Nanobody design review: SseB protein N-terminal domain-containing protein

The target was an SseB protein N-terminal domain-containing protein from Methanobrevibacter.

Target sequence, possibly a single domain: MEINIEELKKVTLYCPTYKVDDDMNFIAFGDENNFKIAVFTTEEKYEAGYEYLKLDQQEQEYSLYTTDMELFIELAVNDDGFSGLIVNLPEDNMIVDSEKLASLK

Starting nanobody, numbered sequentially: QVQLQESGGGLVQSGGSLRLSCAASRNSGTIVRFGWYRQAPGNQRELVASISDDGSTNYVDSVKGRFTISRDIAENTVYLQMNSLNPEDTAVYYCKGILRRSPVNFDYWGKGTQVTVSS

Here is the predicted structure of the unmutated complex.
């Protein structure tokens, strides 16, 4: 998919996060050697995902963290275990793999 | 993938003691918190005690003063010393480990070990 790179880098990402011993963490799927992070492209998509993942029913308290794609581009370049993003669960369920993210550097 | 293996459960008389162990077999990062949870039949699983990598501990009120959580960093093992046991402590005890893999974490659970306290 050919997307305007500068626009992609500027996309605001809405990310559910939680804390463990004061460290902020994203929601991940997979394992420590191959994981994807759940993100959302709008507040509406975030709210749908929050309900889908039942985040109000979890032991951890989840908070909204907003950031941009550059954070995940840097992660893809620097962390071999990070394999990409899962975008807009459940509705879109789109995968942006870490090789594609790293190519945007 | 981390595997957690509990041991040390069994049958003990009221007022007795047991020491549970949980060894982590493999990981690609640091286990930053271990916890012991327990579940009696018909009940929800509840936290009993936890210990963080800096040594900070937390206990549910019903076990304070009787149970002690500790860890051996070199052996990647956590312990639960259980003293002054009573029948209400009867449950399956589960070990939980939280693997830090910044900027994410992964939870791992053991299969559980039965503790039965007879009157």
């Amino acid at each position: 998919m050919e997307i305007n790179i500068e626009e992609l880098k500027k996309v605001t990402l809405y990310c559910p996060t939680y804390k463990v011993d004061d460290d902020m963490n994203f929601i991940a799927f997979g394992d420590e050697n191959n994981f994807k992070i759940a993100v959302f492209t709008t507040e509406e998509k975030y709210e749908a995902g929050y309900e889908y993942l039942k985040l109000d029913q979890q032991e951890q308290e989840y908070s909204l963290y907003t950031t941009d794609m550059e954070l995940f581009i840097e992660l893809a370049v620097n962390d071999d275990g990070f394999s990409g993003l899962i975008v807009n669960l459940p509705e879109d369920n789109m995968i942006v793999d870490s090789e594609k993210l790293a190519s945007l550097k | 993938q981390v595997q957690l293996q509990e041991s040390g459960g069994g049958l003990v008389q009221s007022g007795g003691s047991l020491r549970l162990s949980c060894a982590a077999s493999r990981n690609s990062g640091t286990i930053v918190r271990f916890g012991w949870y327990r579940q009696a039949p018909g009940n929800q699983r509840e936290l009993v005690a936890s210990i963080s990598d800096d040594g900070s501990t937390n206990y549910v009120d019903s076990v304070k003063g009787r149970f002690t959580i500790s860890r051996d960093i070199a052996e990647n093992t956590v312990y639960l010393q259980m003293n002054s046991l009573n029948p209400e402590d009867t449950a399956v005890y589960y070990c939980k480990g939280i693997l830090r893999r910044s900027p994410v974490n992964f939870d791992y659970w053991g299969k559980g070990t039965q503790v039965t306290v007879s009157s």

All structures and changes in binding described here were predicted, and none was measured.

The first mutant, R33L+S52G, had the starting nanobody as its reference. The binder's Arg33 in CDR1 had formed a salt bridge with target Asp21, which Ser52 in CDR2 only grazed. Taken together, the swaps appeared to disfavor predicted binding and were dropped. No reliable pose emerged; the lost charge pair was a plausible cause, though neither swap was isolated.

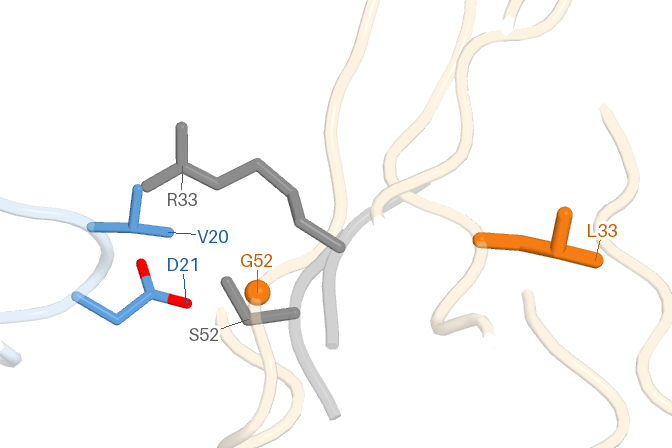
R33L+S52G overlaid on the reference pose near target Val20 and Asp21, with old side chains gray, new ones orange and target residues blue. Dashes in these pictures mark polar contacts in a single prediction; the text follows the consensus of the predictions, so the two can differ.

V104F enlarged a CDR3 valine nestled among target Phe26, Ala28, Phe35 and Ile37. The swap seemed to hurt modelled binding. The mutant could not be placed with confidence, perhaps because the ring was too large for that hydrophobic pocket.

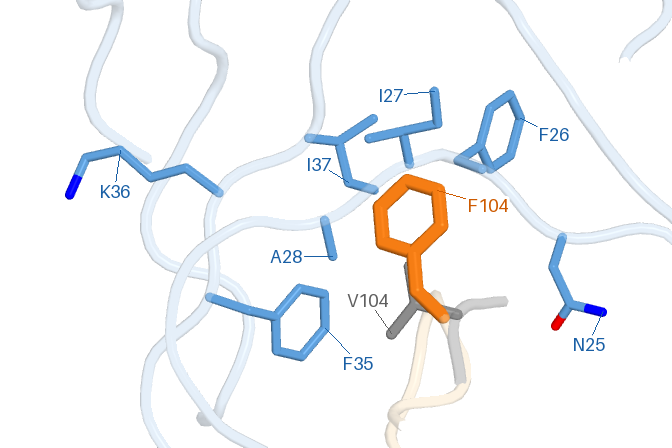
V104F overlaid on the reference pose among target Phe26, Ala28, Phe35 and Ile37.

R101E+Y108N changed two CDR3 residues. Arg101 had lain against target Glu32 and Phe35, hydrogen-bonded to the Glu32 backbone and paired with Asp79; the binder's Tyr108 had also hydrogen-bonded to Glu32. Grafting both swaps onto the reference greatly loosened its predicted grip. The new contacts were uncertain, but a glutamate would probably be repelled by this acidic patch.

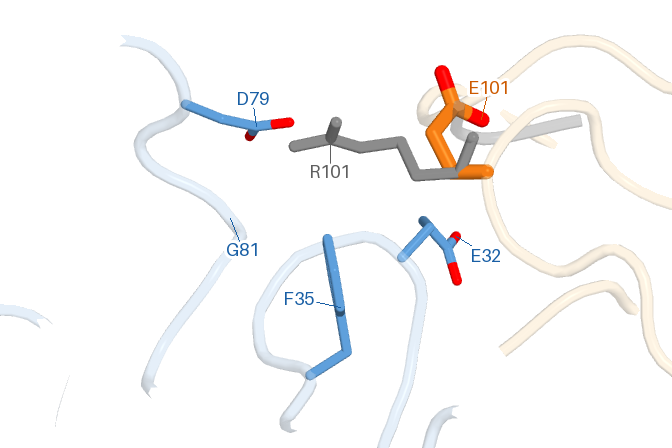
R101E overlaid on the reference pose near target Glu32, Phe35 and Asp79.

L99N+N105H replaced CDR3 residues that had rested on target Glu32 and Asn25, respectively. As a pair, the swaps appeared to strongly disfavor computed binding. Without a dependable pose, the cause could have been the loss of leucine's nonpolar surface, the bulk of histidine, or both.

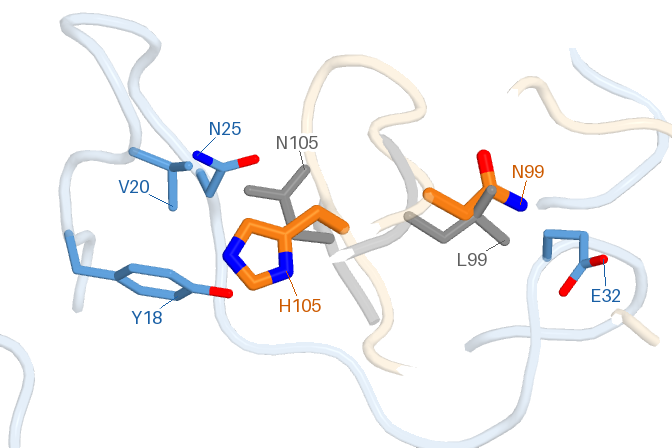
L99N+N105H with target Tyr18, Val20, Asn25 and Glu32.

F106V removed a CDR3 ring that had spread across target Ala28, Gly30, Asp31, Glu32 and Phe35. This seemed to hurt predicted binding badly. The complex was left uncertain, and valine was probably too short to span that surface.

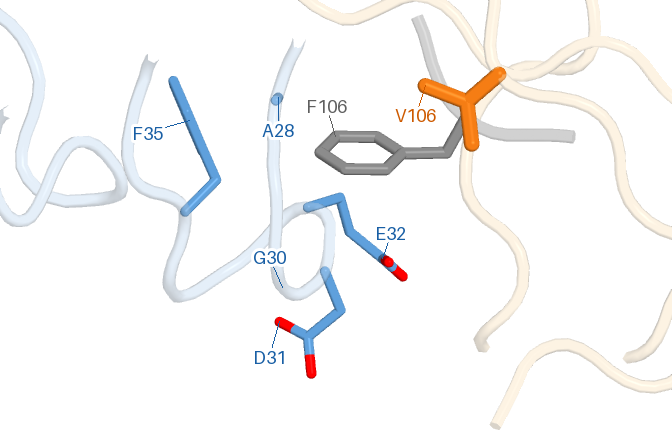
F106V overlaid on the reference pose beside target Ala28, Gly30, Asp31, Glu32 and Phe35.

R101S shortened the binder arginine that had reached target Glu32, Phe35 and Asp79. Putting it into the reference loosened the modelled grip. No trustworthy pose resulted, but serine presumably supplied neither the charge for Asp79 nor the length to lie along Phe35.

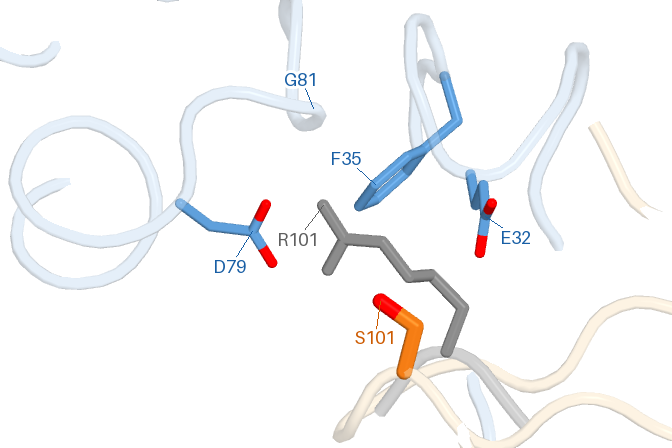
R101S with target Glu32, Phe35 and Asp79.

Y108W replaced the binder tyrosine that had hydrogen-bonded to target Glu32. Taken on its own, it appeared to disfavor predicted binding. Its contacts could not be established; the larger indole may have been unable to put a donor where the tyrosine hydroxyl had been.

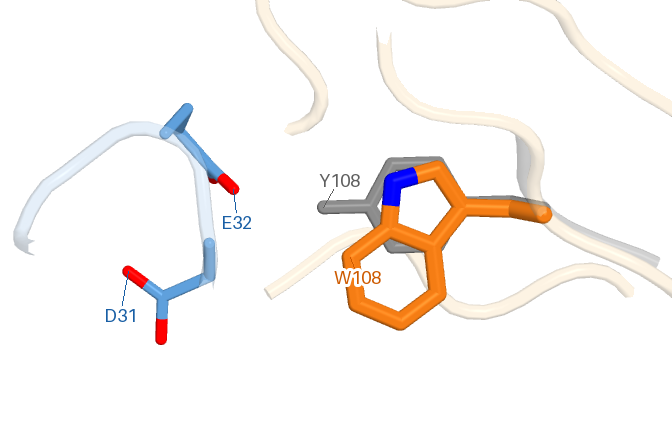
Y108W beside target Asp31 and Glu32.

R33Y exchanged the CDR1 arginine paired with target Asp21 for a neutral aromatic residue. The swap seemed to hurt computed binding and gave no convincing pose. This suggested that the salt bridge mattered, in keeping with the first mutant.

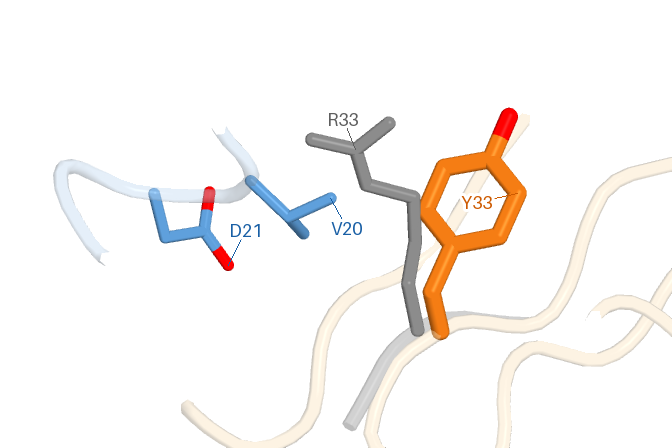
R33Y beside target Val20 and Asp21.

S102P altered a CDR3 serine that had only brushed target Asp79. Grafting it onto the reference left the predicted grip about the same, and serine was retained. Proline made equally little contact, so the loop apparently tolerated a stiffer backbone here without profiting from it.

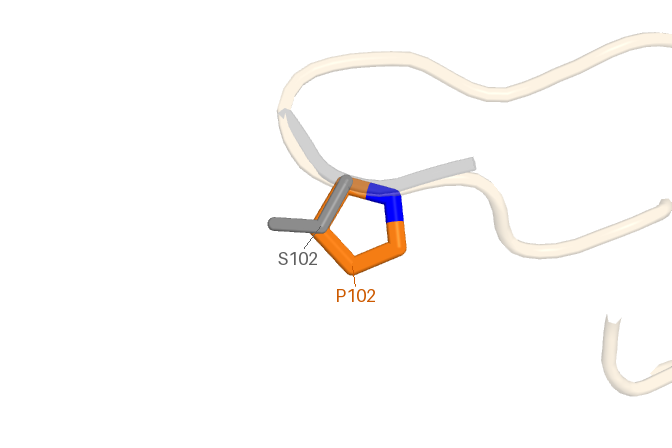
S102P, with no target residue near enough to be drawn.

R101F+N105L put hydrophobic residues in place of the binder's Arg101, which had engaged target Glu32, Phe35 and Asp79, and its Asn105, which had leaned on target Asn25. Together they appeared to strongly disfavor modelled binding. No reliable structure resulted. Phenylalanine could not replace the salt bridge, a likely cost, while leucine's share remained unknown.

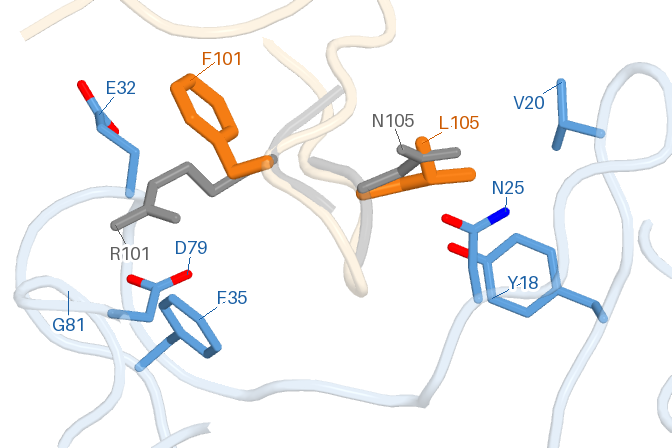
R101F+N105L with target Tyr18, Asn25, Glu32, Phe35 and Asp79.

P103I changed a CDR3 proline that had sat against target Phe26 and Leu75 and shared a backbone-to-backbone hydrogen bond with Phe26. It seemed to help predicted binding, and this mutant replaced the starting nanobody as the reference. Isoleucine kept those contacts and also reached target Ile37, probably filling the hydrophobic patch more fully. Elsewhere, binder Ser28 gained a hydrogen bond to target Asn33, and binder Arg101 a salt bridge to target Asp80.

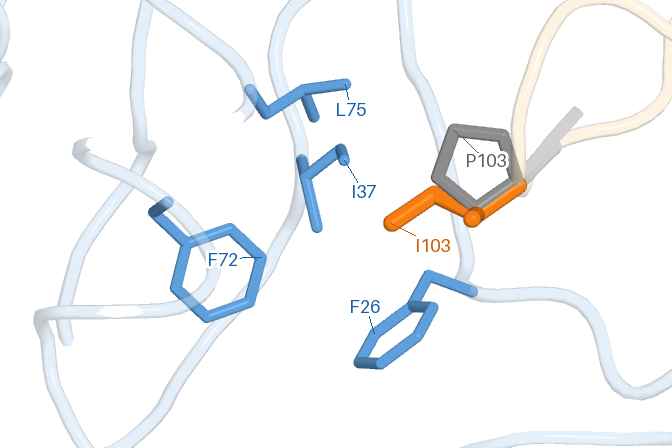
P103I among target Phe26, Ile37, Phe72 and Leu75.

S102A took the hydroxyl from a binder serine now skimming target Leu75 and Asp79. Adding it to the reference left the computed grip essentially unchanged, so it was not kept. Alanine made only glancing contact with those residues and target Phe35, again suggesting a peripheral side chain.

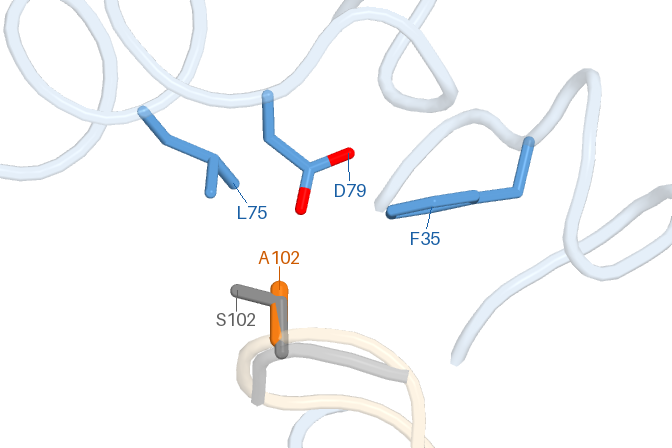
S102A near target Phe35, Leu75 and Asp79.

F106N substituted a small amide for the binder ring covering target Ala28, Gly30 to Glu32, and Phe35. By itself, it appeared to strongly disfavor predicted binding, and the pose became uncertain. With both a smaller nonpolar residue and a smaller polar one faring poorly, the broad ring was probably what counted.

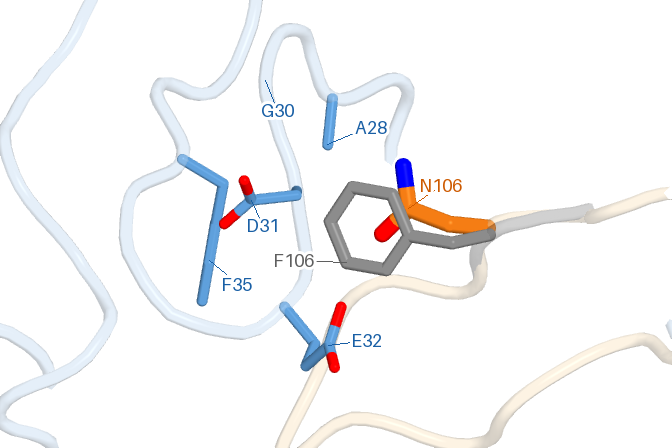
F106N overlaid on the reference pose beside target Ala28, Gly30, Asp31, Glu32 and Phe35.

R101Y+F106I replaced the binder arginine bridging to target Asp79 and Asp80, along with that same ring; both had touched target Glu32 and Phe35. The pair seemed to hurt modelled binding severely. No contacts could be assigned, but losing the charge at one position and the ring at the other fitted the earlier single swaps.

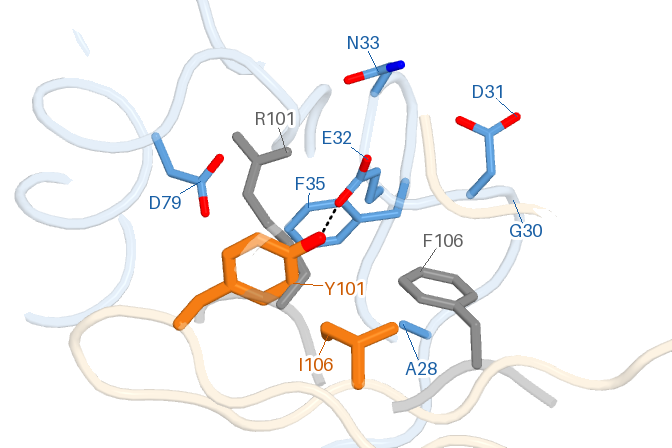
R101Y+F106I with target Ala28, Glu32, Phe35 and Asp79.

V104I added one carbon to the binder valine seated among target Phe26, Ala28, Phe35 and Ile37. Grafting it onto the reference sharply loosened the predicted grip, leaving no dependable pose. Alongside V104F, this implied a pocket with little room to spare.

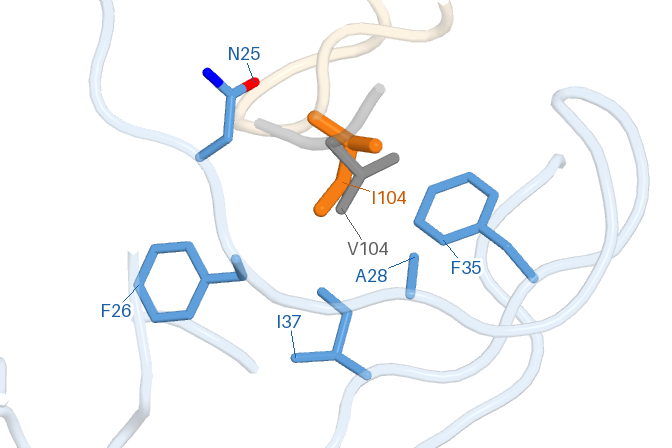
V104I overlaid on the reference pose among target Phe26, Ala28, Phe35 and Ile37.

N105T changed the CDR3 asparagine resting on target Asn25. Taken on its own, it appeared to favor computed binding, and it joined P103I in the reference. Threonine stayed against Asn25 and hydrogen-bonded to target Tyr18 through both backbone and side chain. Those bonds likely outweighed the packing that binder Arg101 lost against target Glu32.

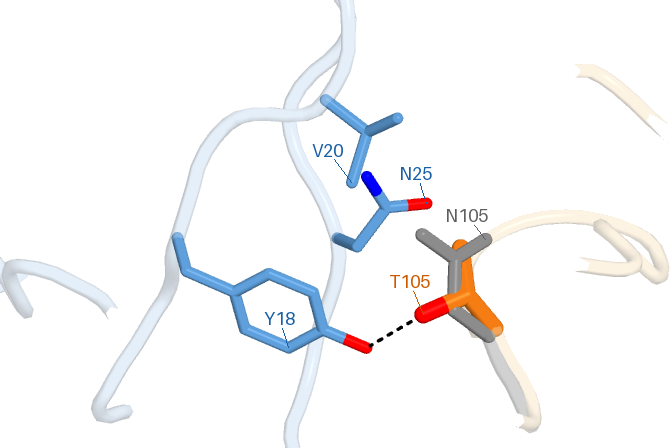
N105T with target Tyr18, Val20 and Asn25.

S28A removed the CDR1 hydroxyl that had hydrogen-bonded to target Asn33. The swap seemed neutral for predicted binding and was set aside. Alanine only grazed target Glu32 and Asn33, so the serine's bond was probably worth little.

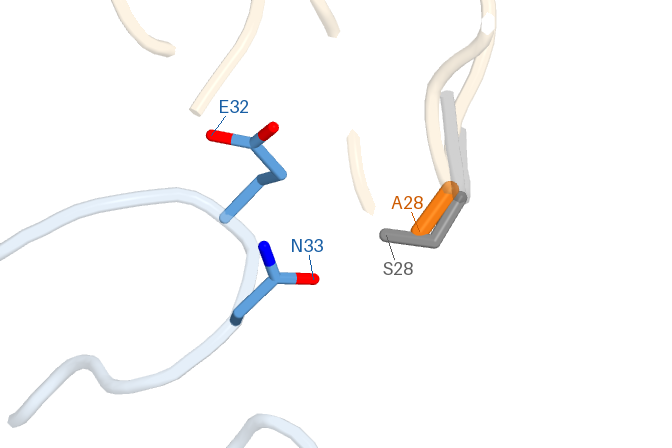
S28A beside target Glu32 and Asn33.

S28N+S52A changed two binder serines that, in this reference, hydrogen-bonded to target Asn33 and Asp21, respectively. Grafting the pair onto the reference improved its predicted grip, and both were kept. The binder's Asn28 still bonded to Asn33, while its Ala52 scarcely met Asp21. Binder Gln1 lost its packing against target Asp31, and binder Asp53 no longer sat close to target Asp21. Relief of that repulsion between acids may have helped, though neither swap could be credited alone.

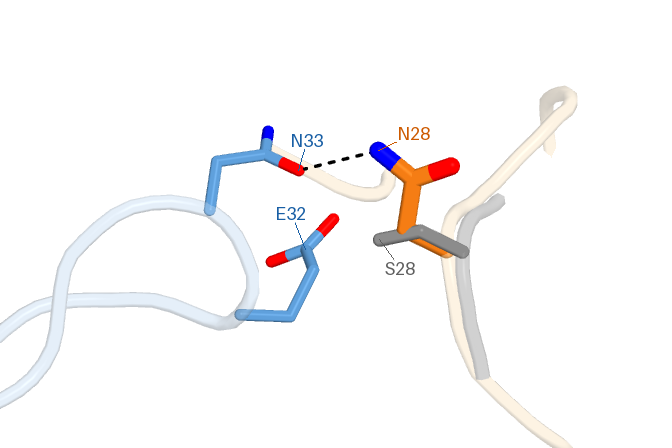
S28N beside target Glu32 and Asn33.

The best design carried S28N+S52A+P103I+N105T and was predicted to bind far better than the starting nanobody, with a confidently modelled interface.

Final sequence: QVQLQESGGGLVQSGGSLRLSCAASRNNGTIVRFGWYRQAPGNQRELVASIADDGSTNYVDSVKGRFTISRDIAENTVYLQMNSLNPEDTAVYYCKGILRRSIVTFDYWGKGTQVTVSS

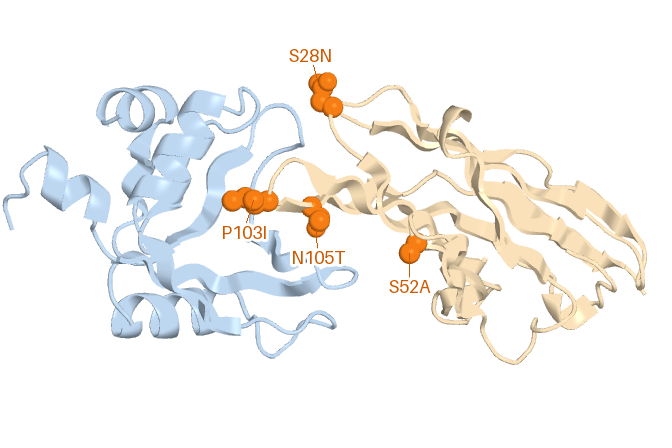
The final complex, with the target pale blue, the binder pale orange and the side chains changed from the start as orange spheres.

Overall, the predictions favored a CDR3 with a closely fitted hydrophobic core: isoleucine at 103 against target Phe26, Ile37 and Leu75, valine at 104 in the neighboring pocket, and phenylalanine at 106 across the target's Ala28 to Glu32 loop and Phe35. Between them, position 105 did best with threonine, a compact hydrogen-bonding partner for target Tyr18.

Around that core, the predictions favored positive charges and hydrogen-bond donors facing the target's acids: binder Arg101 toward Asp79 and Asp80, binder Arg33 toward Asp21, and binder Tyr108 toward Glu32. Binder Arg100 paired with target Asp23 but was never varied, and binder Leu99, against target Glu32, was never varied alone. The binder's Asn28 and Ala52 were supported only as a pair, while its position 102 accepted proline or alanine without gain. The changes to avoid, by these predictions, were enlarging the binder's Val104, shrinking Phe106, trading Tyr108 for tryptophan, and giving up the arginine at 33 or 101.